Designing a nanobody against ParE

Our target is ParE, a plasmid stabilization system protein from Hyphomicrobiales. The site spans strands, helices and loops, with exposed hydrophobic side chains lying beside charged ones.

The target sequence is: MTKFTPTAAAFIRKERSYLIGNSRAAARRFVEDIGSVVRMLNEYPQAGAELDLLKGTPLQGVRRWVKGNYTFDYELDAEGEAVVILVRHHAQDDPFLTYEPDDNEDCDP

The starting nanobody is: QVQLQESGGGVVGPGGSLRLACAFSGRTSSIVIVAWFRQTPGEERDFVAAIIMPIGRTSYGDFVEGRFTITRDNAKNTVNLQMNFLKPEDTADYYCAAVTSSSRRATAHYWGQGTQVTVSS

Structure prediction before any mutation:
């Protein structure tokens, strides 16, 4: 069963409350999306992409799943079940998205 | 965009201590993970330490053997690496790197320019 850290759960509560204040429909979709992510991670805990920086380190296996406007960073526990450690809104209009993935300047050690 | 700058490197004798800092600027609220790596010429980078910024959980490379401590200072937008009981084998360029949440992609990360640590008698 997918678990959430206190930090991840707090974000979800705060985001739901924010959305309720702005659009009850957006709040319902957010709750439905959380449920969808939980069901997906219960069945396919290894489906998320491993964070590239962490390959070959003791934190190898921290993974990212994307649903709607949110990222879900998680790891697997000793039983192989997902533990979501962070939920954040990714910035779709962030001007830095244009430069990050293909920019050799960011990859230079 | 996040920018990283290391500081605190230098020359120290065996058994000595140094404190490295990784200072963040730009969109720093998006930082998820900060890690330290080190590299000697002609070798691949070695993992030193990492911290998951929102929850404070840390991890260390095996060679650290309890000698180094990674900490965060949210007020100063820094992550520090306290290095104690330094050995000649710890001589390397030390780099900080950060994974951010501002991108959907798992490959999105940033590097600092490095700071040299030299342990010699």
């Amino acid at each position: 069963m997918t678990k959430f850290t206190p930090t991840a759960a707090a974000f979800i509560r705060k985001e739901r409350s924010y959305l309720i204040g702005n659009s009850r429909a957006a709040a319902r979709r957010f709750v439905e999306d959380i449920g969808s992510v939980v069901r997906m991670l219960n069945e396919y805990p290894q489906a998320g992409a491993e964070l590239d920086l962490l390959k070959g380190t003791p934190l190898q296996g921290v993974r990212r799943w994307v649903k709607g406007n949110y990222t879900f960073d998680y790891e697997l526990d000793a039983e192989g079940e997902a533990v979501v450690i962070l939920v954040r809104h990714h910035a779709q209009d962030d001007p830095f998205l244009t430069y990050e993935p293909d920019d050799n300047e960011d990859c230079d050690p | 965009q996040v920018q990283l700058q290391e500081s605190g490197g230098g020359v120290v004798g065996p058994g000595g201590s140094l404190r490295l800092a990784c200072a963040f600027s730009g969109r720093t609220s998006s930082i998820v993970i900060v890690a330290w790596f080190r590299q000697t010429p002609g070798e691949e980078r070695d993992f030193v330490a990492a911290i998951i910024m929102p929850i404070g959980r840390t991890s260390y490379g095996d060679f650290v053997e309890g000698r180094f401590t990674i900490t965060r200072d949210n007020a100063k937008n820094t992550v520090n690496l306290q290095m104690n009981f330094l050995k000649p084998e710890d001589t390397a360029d030390y780099y900080c790197a950060a994974v951010t949440s501002s991108s959907r992609r798992a490959t999105a990360h940033y590097w600092g320019q490095g700071t040299q640590v030299t342990v010699s008698s």

All structures and binding effects described here are computed, not measured. Residues are numbered sequentially along each chain, without an antibody numbering scheme.

At the start, the binder's CDR1 and CDR2 lie against target residues including I85 and L86. Its CDR3 reaches target R64 and R88, and joins the framework around target L53. Each trial modifies the best design so far, which we call the reference, and is compared with it.

We begin with R57W in CDR2, which leaves predicted affinity about the same. The arginine forms a salt bridge with target E75, whereas the tryptophan only brushes target T5, E75 and I85. That salt bridge appears replaceable, but nothing is gained and the reference stays.

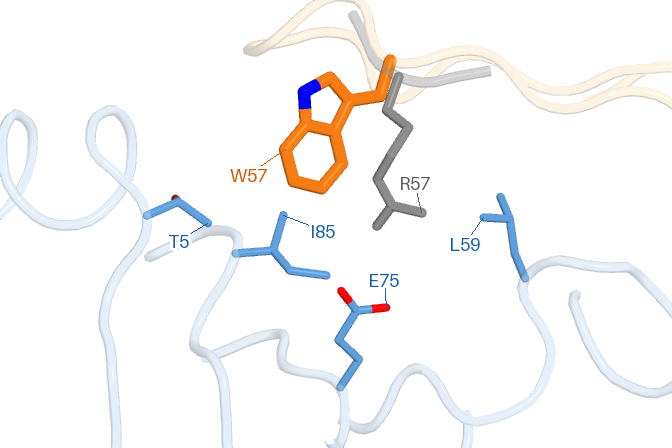
R57W beside target T5, L59, E75 and I85, with the old side chain gray, the new one orange and target residues blue. Here and below, any dashes link polar atoms that lie close in one sampled model; the description keeps to bonds found in a majority of the models.

I55F, also in CDR2, makes no clear difference to predicted binding. The isoleucine grazes target T5 and T7, while the ring rests on target T7, I85 and L86. The pose shifts, and binder I52 reaches target L86. More packing evidently need not make a better design, and we keep I55.

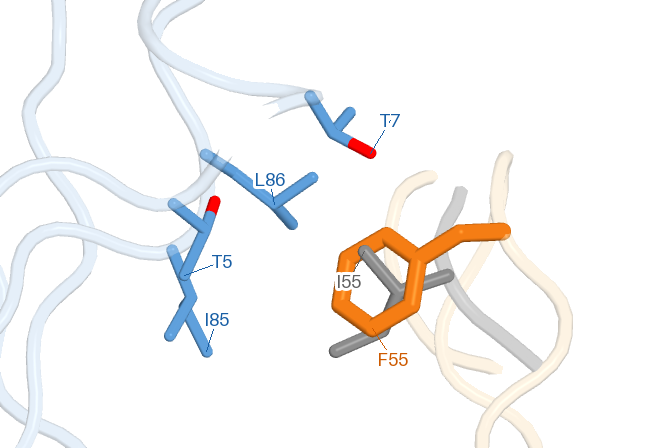
I55F with target T5, T7, I85 and L86.

S59M is predicted to diminish binding. This CDR2 serine lies against target L59, and the longer methionine reaches target P58 as well. However, the binder moves, and its CDR3 loses the S103 backbone hydrogen bond to target R64 and the R104 contact with target H90. Those losses may contribute, though they need not be the cause. Serine stays.

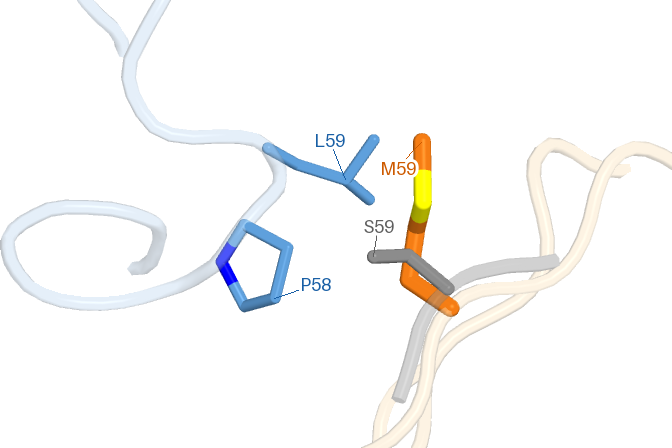
S59M next to target P58 and L59.

With V32I/S102R/A108G/Y110W, predicted affinity is essentially unchanged. In CDR1, isoleucine 32 keeps valine's contact with target L86 and adds target R88. In CDR3, arginine 102 settles against target A91, which serine only grazed. Binder position 108 still has no steady partner, and the ring at 110 still meets target D106. None of these mutations is kept.

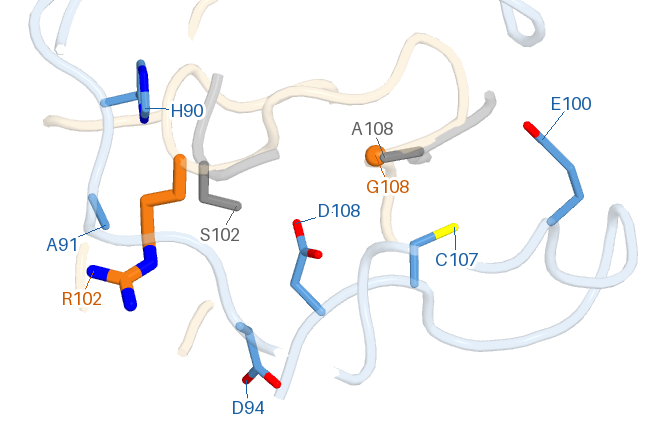
S102R and A108G with target H90, A91, D94, E100, C107 and D108.

S101A in CDR3 is predicted to boost binding, and it becomes the reference. Serine presses against target R88, whereas alanine sits lightly among target R64, T71 and R88 through A91. Removing the hydroxyl may let the loop settle more comfortably. The contacts alone do not explain the gain, since in the shifted pose binder S103 loses its bond to target R64, and binder R104 leaves target V66 and H90.

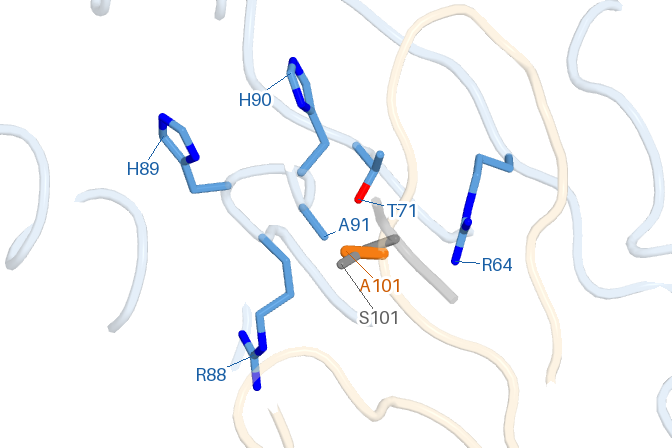
S101A among target R64, T71, R88, H89, H90 and A91.

For H109D in CDR3, predicted affinity is lower. Histidine covers target L53, but aspartate finds no lasting contact. The pose shifts, bringing binder I52 onto target L59. A short, charged side chain is probably a poor cover for leucine, so histidine remains.

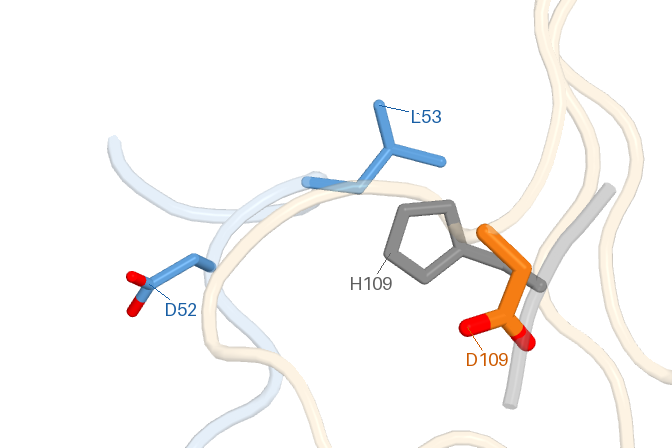
H109D near target D52 and L53.

T107D, in the same loop, leaves predicted binding about level. Threonine skims target D52, while aspartate lies against it, bringing like charges together. Meanwhile, binder I52 gains target L59, and binder P54 replaces I55 against target T7, adding a backbone hydrogen bond. These gains may offset the repulsion. The reference is unchanged.

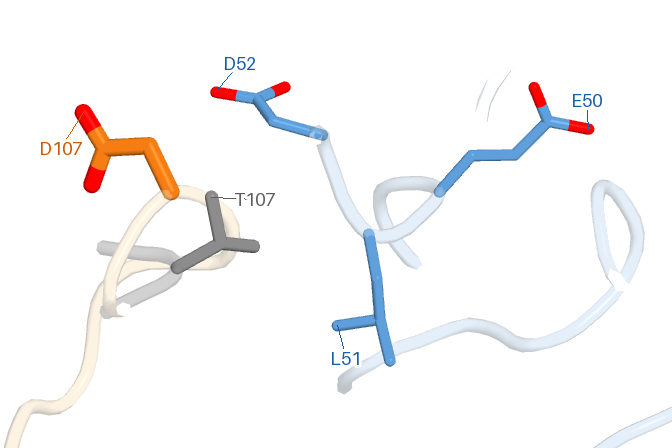
T107D beside target E50, L51 and D52.

S29F in CDR1 has little effect on predicted affinity. Serine has no steady partner, and the ring only brushes target R88, Q92 and D93, perhaps too loosely to bury much surface. CDR3 regains contacts with target R64, V66 and L51, to no evident advantage. We keep serine.

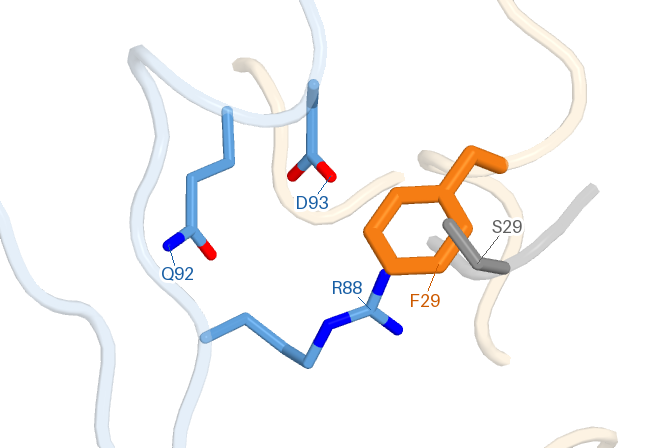
S29F with target R88, Q92 and D93.

V32K/I55E/A101S/S102D is predicted to diminish binding greatly. Lysine 32 still meets target L86 but puts a positive charge beside target R88. Glutamate 55 loosens the contact with target T7, serine 101 returns to target R88, and aspartate 102 has no steady partner. The pose shifts, and binder P54 leaves target L86. Repulsion and the reversal of S101A are plausible causes, but we cannot separate them, and the set is dropped.

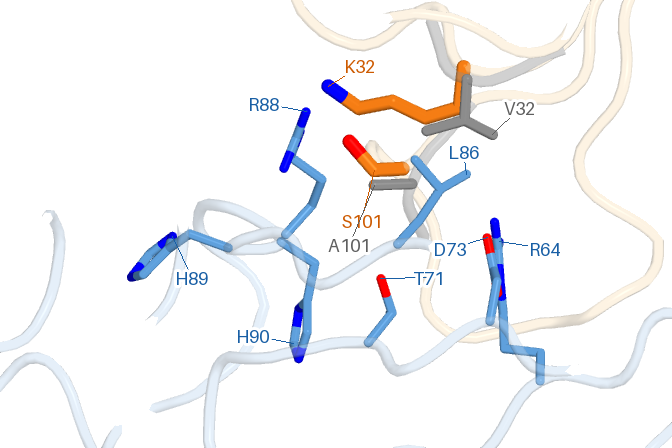
A101S and V32K with target R64, T71, D73, L86, R88, H89 and H90.

S102D alone leaves predicted affinity about where it was. Serine's glancing contacts around target R64 and H90 give way to a light touch on target A91. Elsewhere, binder S29 gains a backbone hydrogen bond to target R88, and packing is added at target L51 and L59. Aspartate seems tolerated, but the reference stays.

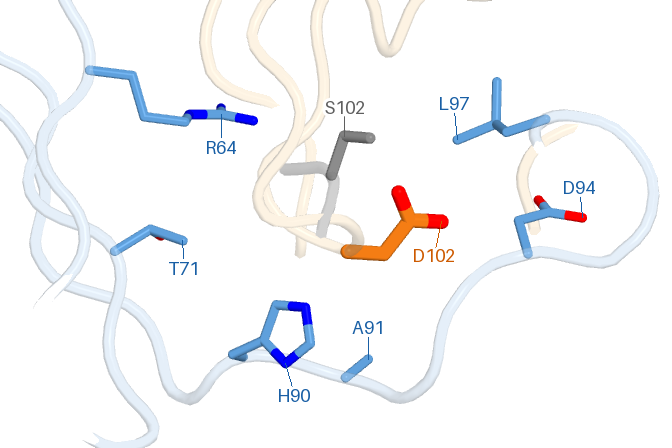
S102D among target R64, T71, H90, A91, D94 and L97.

With the opposite charge, S102R, predicted affinity is lower. Arginine only grazes target H89 and H90, and the pose shifts, with binder V99 reaching target L51. Because it was tolerated in an earlier combination, its cost probably depends on its neighbors. We retain serine.

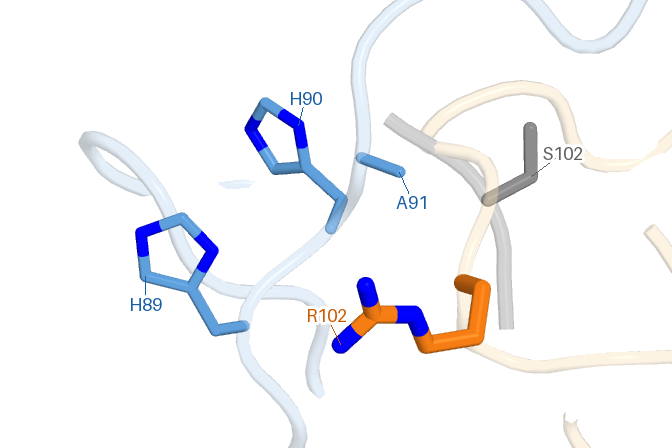
S102R near target H89, H90 and A91, with the old binder laid onto the new pose.

V32F in CDR1 is predicted to boost binding greatly. Valine rests only on target L86, but phenylalanine spans target L51, V62, D73, I85 and L86. The ring appears to fill a largely hydrophobic hollow that valine is too short to occupy. As the pose adjusts, binder I33 and I52 meet target L59, and binder P54 takes over from I55 at target T7. The reference now carries V32F/S101A.

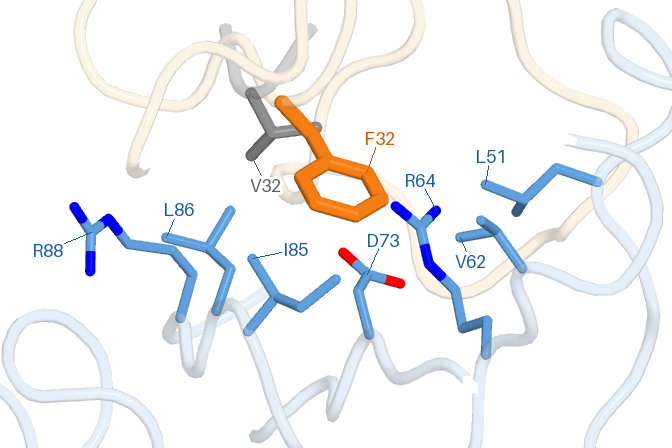
V32F with target L51, V62, R64, D73, I85, L86 and R88.

On this reference, T107D is predicted to diminish binding. Threonine now contacts target D52 and D103 and forms a hydrogen bond with the latter. Aspartate gives up target D103 and sits by the like charge of target D52. Binder V99 also leaves target L51, and binder A101 loses its backbone bond to target T71. The previously neutral mutation probably costs more because threonine now has more to lose. It is not kept.

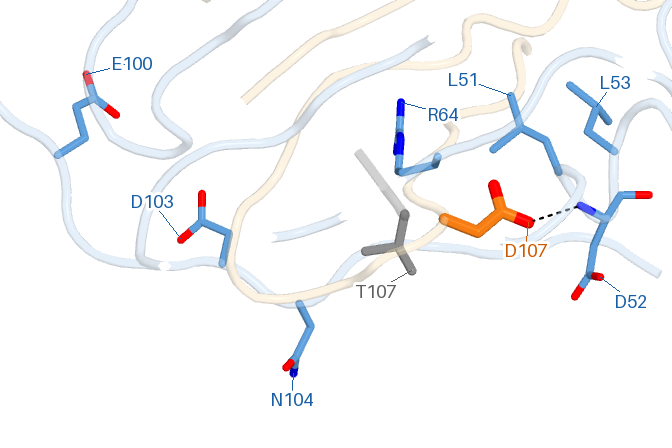
T107D with target L51, D52, L53, R64, E100, D103 and N104.

With F32W, predicted affinity is much lower. Tryptophan occupies much the same hollow, trading target I85 for R88 and even forming a hydrogen bond with target D73. But binder I33 loses target L59, binder V99 loses target L51, and binder A101 loses its bond to target T71. The larger ring may wedge its neighbors away, so phenylalanine stays.

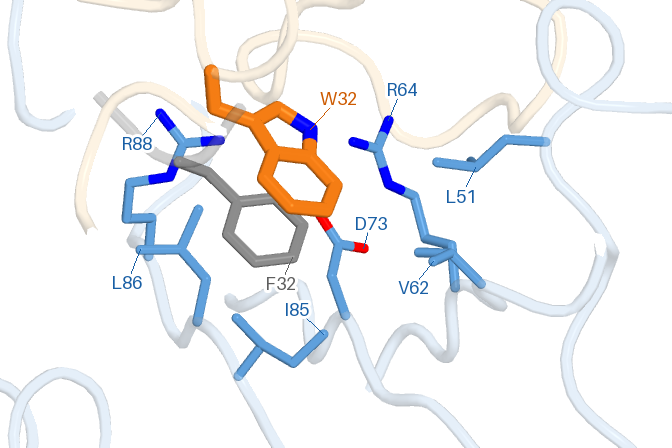
F32W with target L51, V62, R64, D73, I85, L86 and R88.

A97I, at the base of CDR3, is predicted to diminish binding sharply. Both side chains contact target L53, but with isoleucine, binder I33, F37 and V99 lose target L54, T57 and L51, respectively. New contacts with target P58, Y99 and E100 do not compensate. The branched side chain probably crowds an already snug patch, and we keep alanine.

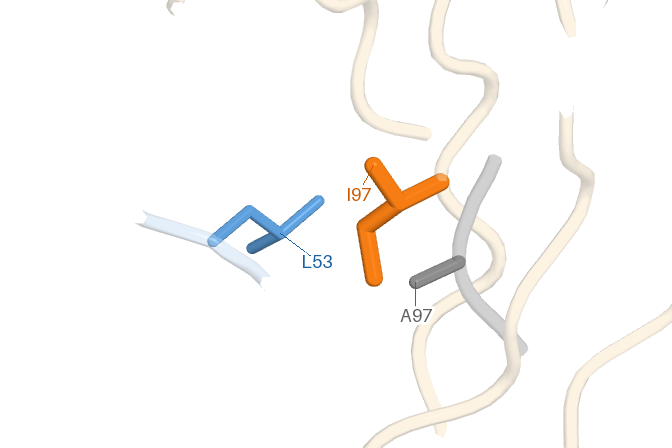
A97I against target L53.

For F32M/A97K/A101L/T107H, predicted affinity is far lower. The complex cannot be modelled reliably, so we have no new contacts to read. The set removes the ring from the hollow, puts a charge where alanine met target L53, and enlarges the residues facing target R88 and D52. Any of these could contribute, and the reference stands.

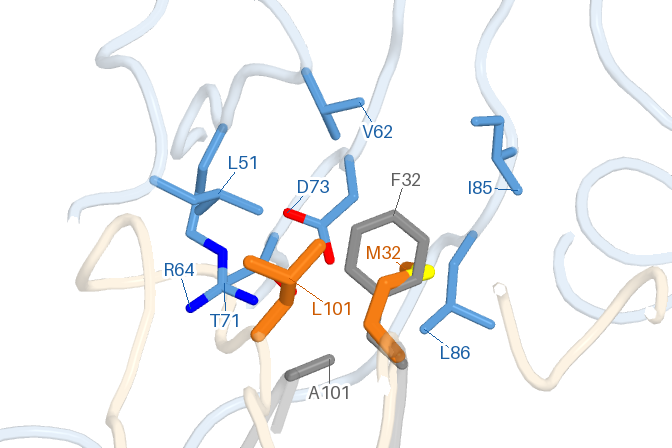
A101L and F32M laid onto the earlier design's pose, with target L51, V62, R64, T71, D73, I85 and L86.

S29F/P54A/S102D/T107D is predicted to boost binding, and all four mutations are kept. Phenylalanine 29 lies against target R88, which serine only grazed, and makes a backbone hydrogen bond to it. In CDR2, alanine 54 gives up proline's contacts with target I85 and L86 but stays on target T7 and bonds to it through the backbone. Unlike proline, alanine has an amide hydrogen to donate. Aspartate 102 loses serine's backbone bond with target A91, and aspartate 107 loses target D103 while remaining beside target D52. Binder I52 gains target I85, and binder V99 loses target L51. The new hydrogen bonds may outweigh the losses, but no single mutation can take the credit.

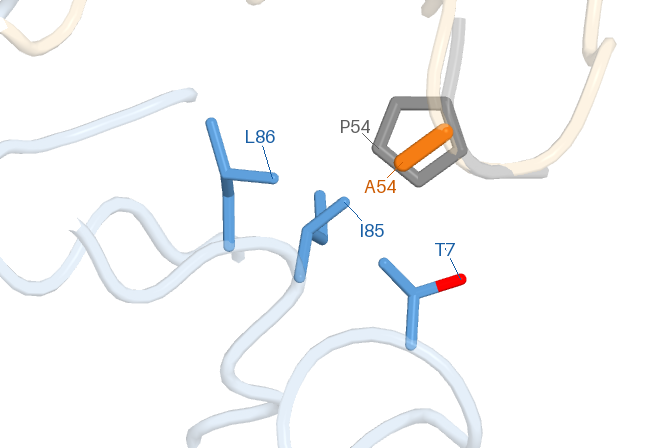
P54A beside target T7, I85 and L86.

The best design overall therefore carries S29F/V32F/P54A/S101A/S102D/T107D, and its predicted affinity is far higher than that of the starting nanobody.

Its sequence is: QVQLQESGGGVVGPGGSLRLACAFSGRTFSIFIVAWFRQTPGEERDFVAAIIMAIGRTSYGDFVEGRFTITRDNAKNTVNLQMNFLKPEDTADYYCAAVTADSRRADAHYWGQGTQVTVSS

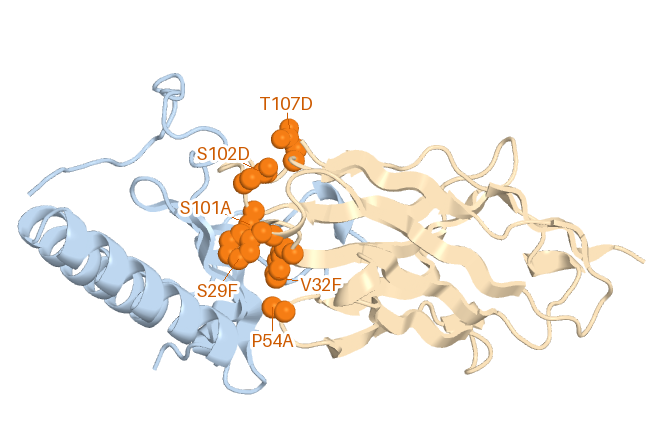
The whole final complex, with the target pale blue, the binder pale orange and side chains that differ from the start as orange spheres.

So what does ParE want from a binder? Above all, the predictions favor phenylalanine at binder position 32, among target L51, V62, D73, I85 and L86. They favor a close cover over target L53, supplied by binder A97, V99, H109 and W111, and a small alanine at binder 101. Around this core, binder I33, F37 and F47 cover the stretch from target L54 to L59, while backbone hydrogen bonds reach target T7, D52, R64, T71 and R88. Binder F29, A54, D102 and D107 are favored only as a group.

The predictions argue against tryptophan at binder 32, isoleucine at 97, methionine at 59 and aspartate at 109, and less certainly against lysine at 32. Charges at binder 102 and 107 depend on context and deserve retesting whenever the pose changes. Overall, the predictions favor side chains that fill the available space without displacing their neighbors.